# A helical minibinder against an EfeO-type cupredoxin-like domain

The target is an EfeO-type cupredoxin-like domain-containing protein from Acidobacteriota, possibly just one domain of it: MGLVAVERPKPKTHTVIIEGMRFQPESLTVARGDTIVWVNKDMFPHTATSEGGRFDSQSIQAEKSWTFTAGKKGEFAYTCTFHPTMKAVLYVK

The starting design was an 84-residue minibinder: QNKFSERMLDELNMWLLDMLENGHSRRHVEKFLDIVLDEVFGGDRREMREFLEEAVEYLEREYPERPGYRELRRILKDAIRELQ

Predicted starting complex, target first:
């Protein structure tokens, strides 16, 4: 008899709104395999760029979005490289 | 009639005023303006210059009392000249 596998919940999609030079929410917890969509509601481009290089959206144009699938557990601080005061954290459990 | 929306002009000015008022340098502002030229206007220097001209007028009208006003106005006017 093999190990009893815990059924993995179906992947969820999470949304982060970029508006007013802020990531909303600034702290987001997701499960490995979930997707995150950053939606830029500002009139100028932003990035979602993790410290350490785990993810980098490049430029997200006004009214566009970027999707990332969380593949590795951990804590990933990120910022907009165009506006370094914009900070957030992605927690992948 | 203005070519660019008031929201766009307001967002540019408010973001750059915020940067300057929170200790970011002229160089940071100029780097962001380069990003705007490349990413928003596809390198079209004439369109960027026209945008910045409207942005200066908007700044002078809406935010003349801000601590960063004089510095931002000068940076924008310098950028307009460089785009000639």
């Amino acid at each position: 008899m093999g190990l009893v596998a815990v059924e993995r919940p179906k992947p969820k999609t999470h949304t982060v709104i970029i508006e007013g030079m802020r990531f909303q929410p600034e702290s987001l917890t997701v499960a490995r395999g979930d997707t995150i969509v950053w939606v830029n509601k500002d009139m100028f481009p932003h990035t979602a760029t993790s410290e350490g290089g785990r993810f980098d959206s490049q430029s997200i144009q006004a009214e566009k979005s970027w999707t990332f699938t969380a593949g590795k557990k951990g804590e990933f601080a990120y910022t907009c490289t165009f506006h370094p005061t914009m900070k957030a954290v992605l927690y992948v459990k | 009639q203005n070519k660019f929306s008031e929201r766009m002009l307001d967002e540019l000015n408010m973001w750059l005023l915020d940067m300057l008022e929170n200790g970011h340098s002229r160089r940071h502002v100029e780097k962001f303006l380069d990003i705007v030229l490349d990413e928003v206007f596809g390198g079209d220097r004439r369109e960027m210059r026209e945008f910045l001209e409207e942005a200066v007028e908007y700044l002078e009208r809406e935010y003349p009392e801000r601590p960063g006003y004089r510095e931002l106005r000068r940076i924008l006017k310098d950028a307009i000249r460089e785009l000639q």

The site lay entirely in the target's loops. It included a largely hydrophobic run of M43, F44 and P45, a second patch formed by F82, H83, P84 and T85, and residues such as M21, K41, D42, H46, S59 and Q61. The binder faced it mainly with helices 1 and 2, while helix 3 contributed F51.

All structures and binding effects described here were inferred by computation, and none was observed experimentally. In each round, a script mutated the parent sequence, meaning the best design up to that point, and the variant was compared with it.

## 1. R7G, L12F and F51V

Together, R7G, L12F and F51V were computed to be unfavorable, and the starting design remained the parent sequence. On helix 1, R7 had hydrogen-bonded to the backbone of the target's K41 and lain against its M43. Binder residues L12 and F51 had both touched the target's F44. The variant could not be placed reliably, and no single mutation could be blamed.

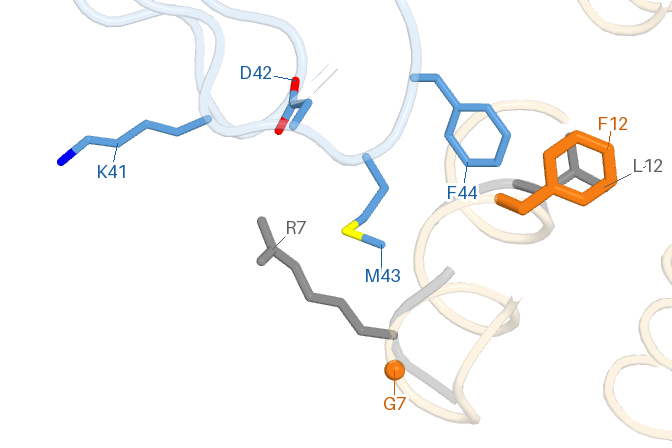
R7G and L12F, overlaid on the earlier pose, with old side chains in gray, new ones in orange and target residues K41, D42, M43 and F44 in blue. The close-ups each come from a single predicted structure, whose polar contacts are dashed; the text goes by what most predictions agree on, which may be fewer bonds.

## 2. I35V

With I35V in helix 2, the design was predicted to bind better. Isoleucine had contacted the target's F82, whereas valine reached both F82 and P45. Valine retains the branched, nonpolar character with one carbon fewer, which may have let the helix sit closer to both rings. The mutation joined the parent sequence.

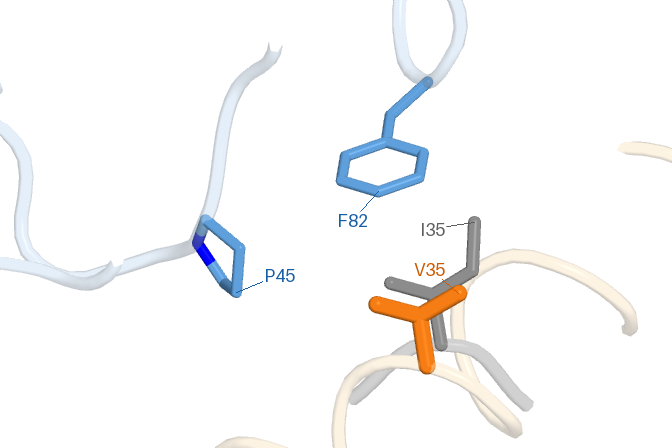
I35V with target residues P45 and F82.

## 3. W15Q, M19Q and H24Q

The combination of W15Q, M19Q and H24Q was predicted to bind far better, and all three were carried forward. On helix 1, W15 had covered the target's M21, F44, H46 and H83, with a backbone hydrogen bond involving H83. Q15 gave up H46, kept the other three and hydrogen-bonded to H83. Nearby, Q19 preserved methionine's contact with the target's H83, and Q24, in a loop, stayed against the target's P84.

Helix 2 also adjusted: H28, F32 and E39 gained contacts with the target's F82, H83 and Q61, respectively, while F32 left the target's F44 and V40 left its P45. Glutamine offers both a short nonpolar stem and a hydrogen-bonding tip, which plausibly suited the partly polar surface around H83. The gain could not be divided among the three mutations.

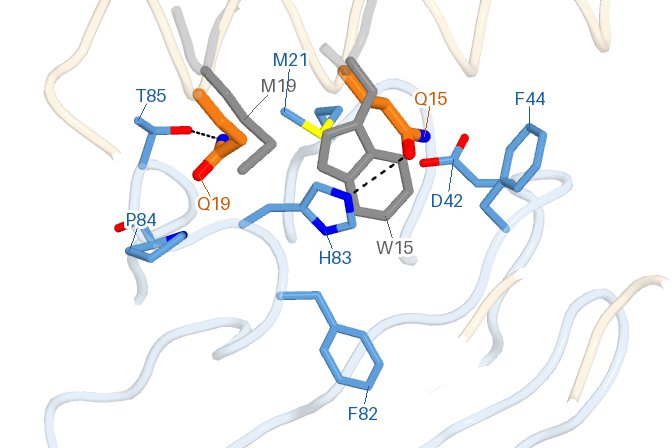
W15Q and M19Q with target residues including M21, F44, H83 and T85.

## 4. E11G

E11G, in helix 1, was computed to be strongly unfavorable and was discarded. Although glutamate sat near the like charge of the target's D42, it hydrogen-bonded to the backbone of M43 and rested against M43 and F44. Glycine merely grazed F44, and the binder's H28 lost the target's F82. The lost interactions, perhaps together with glycine's poor helix propensity, apparently outweighed any relief of repulsion.

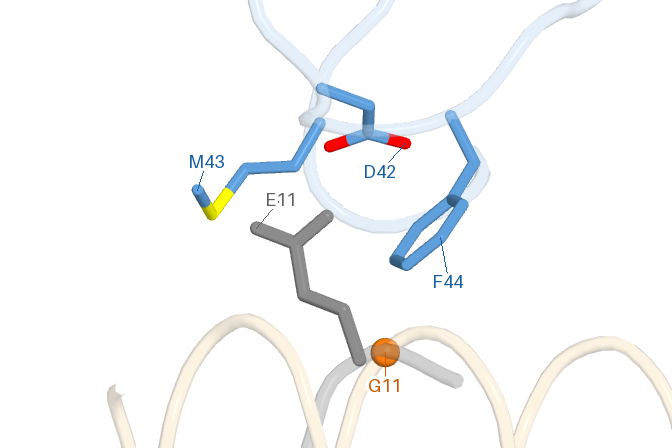
E11G with target residues D42, M43 and F44.

## 5. R7M

The R7M variant was predicted to bind worse, so arginine stayed. Methionine maintained contact with the target's M43 but had no side-chain donor for the backbone of its K41. The binder's E11 also came up against the target's D42. Arginine probably mattered for its hydrogen bond, and its positive charge may have eased the approach of those two acids.

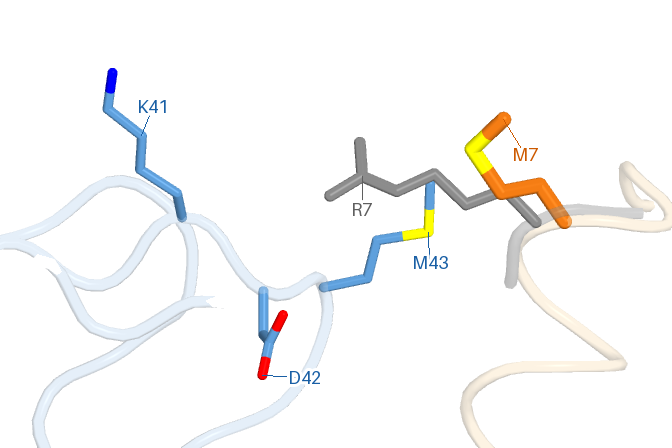
R7M with target residues K41, D42 and M43.

## 6. V36Y

V36Y was computed to be highly unfavorable, leaving the parent sequence unchanged. From helix 2, valine had been one of several binder side chains around the target's F44. With tyrosine, no dependable binding arrangement emerged. A large phenolic ring may simply not have fitted a space that suited valine.

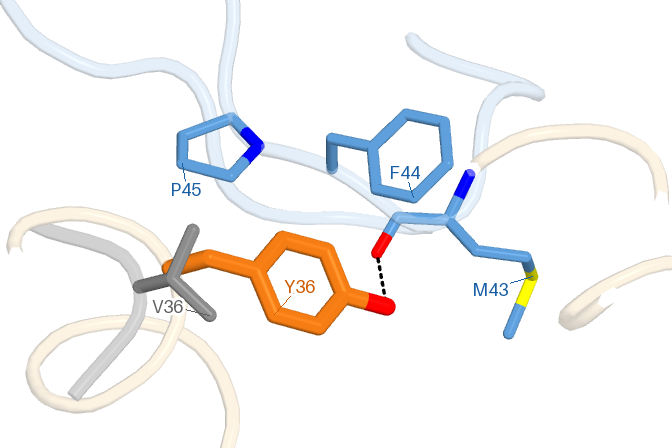
V36Y with target residues M43, F44 and P45.

## 7. Q19F

Carrying Q19F, the design was predicted to bind much worse, and glutamine was retained. Phenylalanine kept the contact with the target's H83 and added F82, while the binder's V40 lost the target's F44. The rigid ring may have disturbed the seating of the helices, and it could not offer hydrogen bonds as glutamine could. The added aromatic contact brought no net benefit.

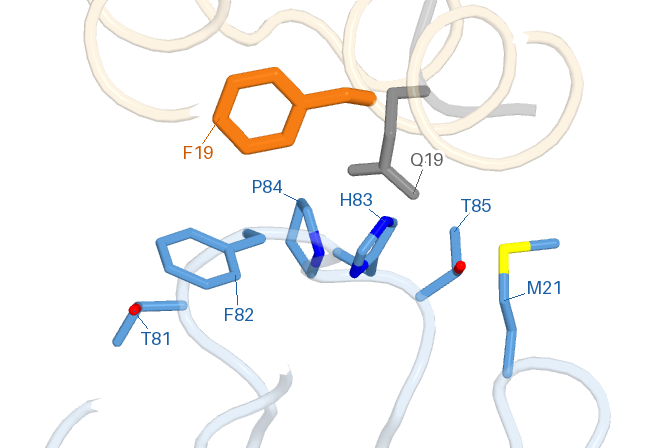
Q19F with target residues including F82, H83 and T85.

## 8. M8W

M8W, on helix 1, was computed to be very unfavorable and was not kept. Methionine had spanned the target's M43 and F44, but tryptophan reached only M43. Contacts also shifted elsewhere: the binder's Q19, F32 and V40 gained the target's M21, F44 and P45, respectively, while E39 lost the target's P45 and Q61, and V40 lost F44. A flexible chain seemed to follow this surface better than a broad indole.

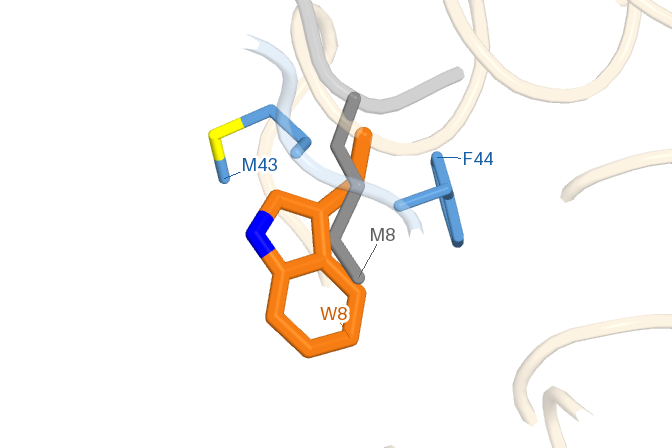
M8W with target residues M43 and F44.

## 9. A55V

A55V was computed to be essentially neutral, and the parent sequence kept alanine. Neither residue at this helix 3 position made a consistent contact with the target, which probably explained the indifference.

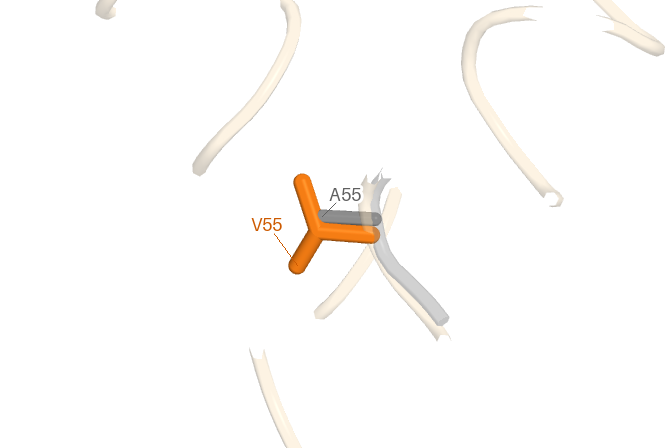
A55V, with no target residue near enough to be drawn.

## 10. H28I

The H28I variant was predicted to bind better and became the parent sequence. On helix 2, histidine had touched the target's F82 and P84 and hydrogen-bonded to the backbone of F82. Isoleucine kept only P84. Elsewhere, the binder's Q19 took over contact with the target's T85 from N22, F32 regained the target's F44, V40 moved from F44 to P45, and E39 lost a contact with the target's Q61.

The local contacts alone did not explain the gain. A compact, branched side chain against proline may have allowed the interface as a whole to settle more favorably.

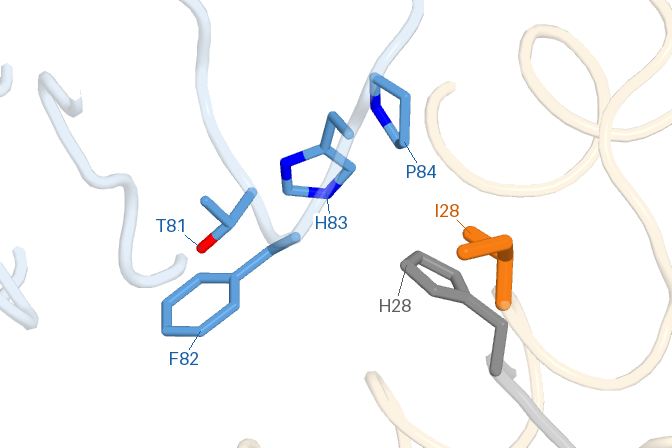
H28I with target residues T81, F82, H83 and P84.

## 11. I28M

I28M was computed to be markedly unfavorable, so isoleucine remained. Methionine lost the target's P84 and only brushed its T81. The binder's Q19 exchanged its contact and hydrogen bond with the target's T85 for a bond to the backbone of F82, while N22 returned to T85 and V40 slid back from the target's P45 to F44. Hydrophobicity alone seemed insufficient here, since both histidine and isoleucine had been shaped to meet P84.

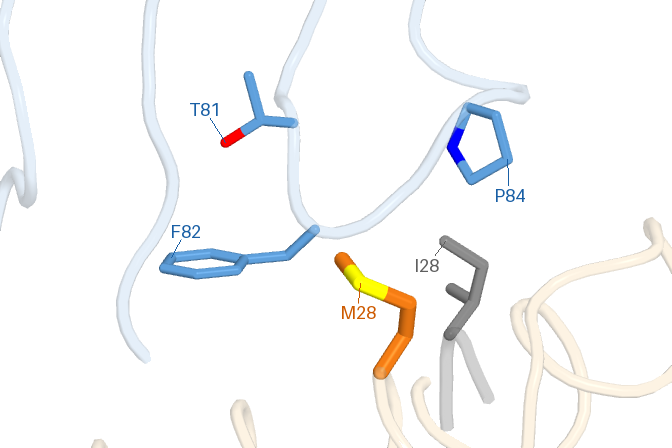
I28M with target residues T81, F82 and P84.

## 12. Q15A

After Q15A, the design was predicted to bind worse, and the mutation was dropped. Glutamine had touched the target's M21, F44 and H83 and hydrogen-bonded to H83, whereas alanine reached only M21. The binder's D18 and F32 also lost the target's M21 and P45, respectively. Alanine was probably too short to bridge these loops, which suggested that glutamine did more than make room by replacing tryptophan.

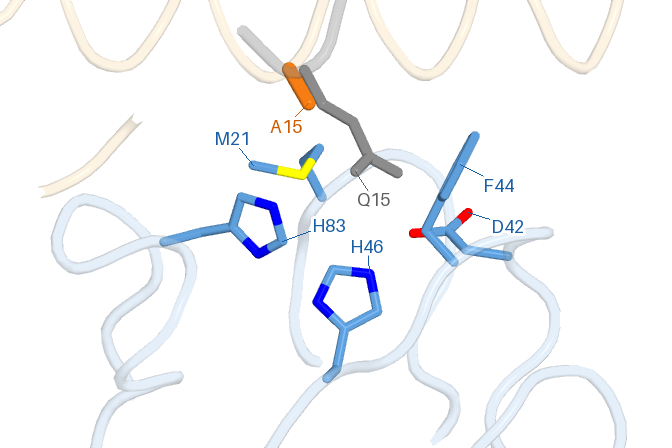
Q15A with target residues including M21, F44 and H83.

## 13. D18E

The D18E variant was predicted to bind about as well as the parent sequence, which kept aspartate. From helix 1, either acid lay against the target's M21 and hydrogen-bonded to its T85. The extra methylene was evidently tolerated without adding anything.

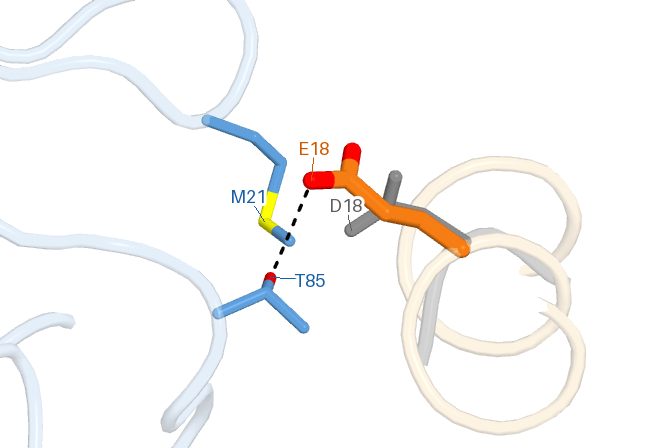
D18E with target residues M21 and T85.

## 14. E39S

E39S was computed to be strongly unfavorable and was set aside. Glutamate had reached from helix 2 to hydrogen-bond with the target's S59. The serine variant had no well-defined position on the target. Serine is also polar, but it is uncharged and was probably too short to preserve that link.

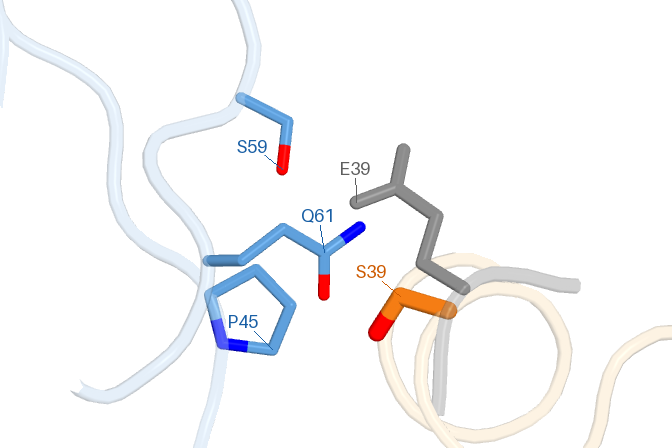
E39S, overlaid on the earlier pose, with target residues P45, S59 and Q61.

## 15. R7I, E11Y and F51G

Combining R7I, E11Y and F51G gave a design predicted to bind far worse, and none of them was kept. The mutations removed the arginine and glutamate that bonded to the target's backbone at K41 and M43, along with a ring that touched its F44. No trustworthy pose resulted. This agreed with rounds 4 and 5, although the individual contributions could not be separated.

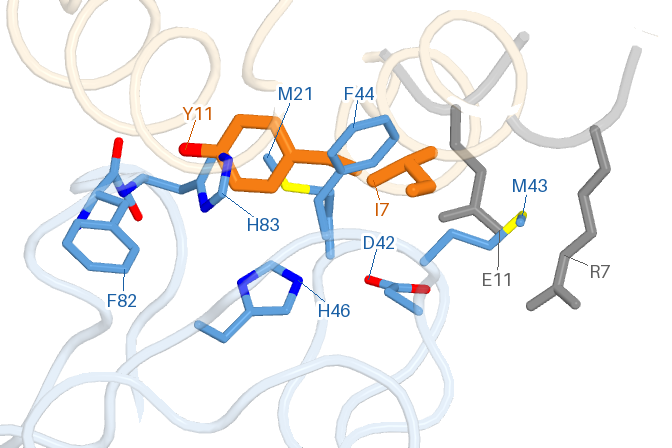
E11Y and R7I, overlaid on the earlier pose, with target residues including D42, M43 and F44.

## 16. S5L

S5L was computed to be highly unfavorable, and serine stayed. This loop residue had made only glancing contact with the target's M43, yet the leucine variant could not be positioned with confidence. So slight a contact did not account for the result. Serine often caps the beginning of a helix, and it may have supported helix 1 in this way.

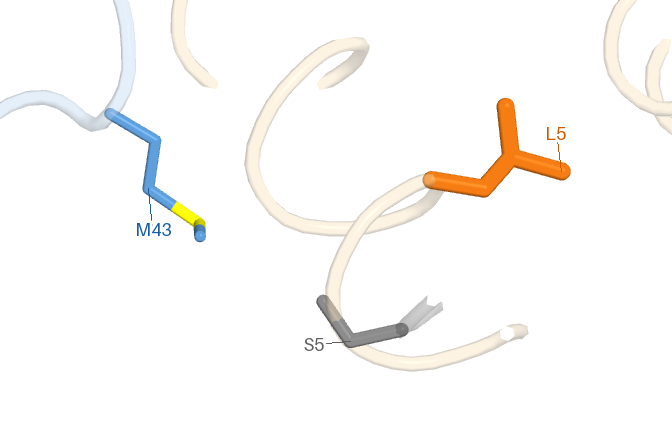
S5L, overlaid on the earlier pose, with target residue M43.

## 17. R7L

With R7L, the design was predicted to bind worse, and the parent sequence stood. Like methionine in round 5, leucine kept contact with the target's M43, lost the bond to its K41 backbone and left the binder's E11 against the target's D42. Two differently shaped nonpolar residues thus pointed to the importance of arginine's charged, hydrogen-bonding tip.

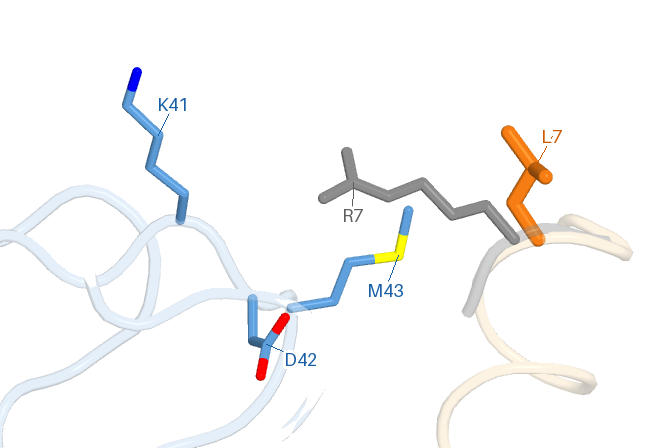
R7L with target residues K41, D42 and M43.

## What the target wants from a binder

The best design overall carried W15Q, M19Q, H24Q, H28I and I35V: QNKFSERMLDELNMQLLDQLENGQSRRIVEKFLDVVLDEVFGGDRREMREFLEEAVEYLEREYPERPGYRELRRILKDAIRELQ

It was predicted to bind far better than the starting design, and its interface was modelled with confidence.

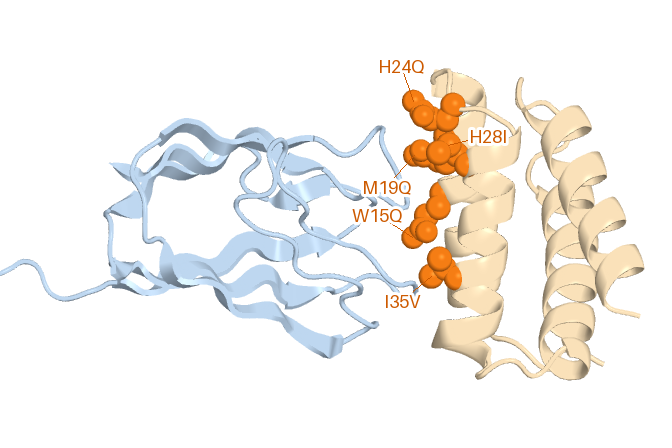
The final complex, with the target in pale blue, the binder in pale orange and side chains that differ from the start as orange spheres.

The predictions favor a closely fitted nonpolar center. Binder residues M8, L12, F32, V36 and F51 surrounded the target's F44, while V35 and V40 met its P45. Flexible methionine was preferred at position 8 and small valine at 35 and 36. L12 and F51 were never changed alone, and F32 and V40 were never changed at all, so their roles rest on modelled contacts.

Around that center, the predictions favor polar side chains long enough to reach their partners. R7 and E11 bonded to the target's backbone at K41 and M43, and E39 bonded to its S59. Q15 bonded to the target's H83, and Q19 and D18 to its T85, with either acid acceptable at position 18. The target's P84 was met by Q24 and I28, the latter preferred over both histidine and methionine.

The computed results argue against bulky aromatics at binder positions 8, 19 and 36, against shortening the side chains at 11, 15 and 39, and against nonpolar replacements for R7 or S5. In these models, the target favored fit and well-placed hydrogen bonds over added hydrophobic bulk.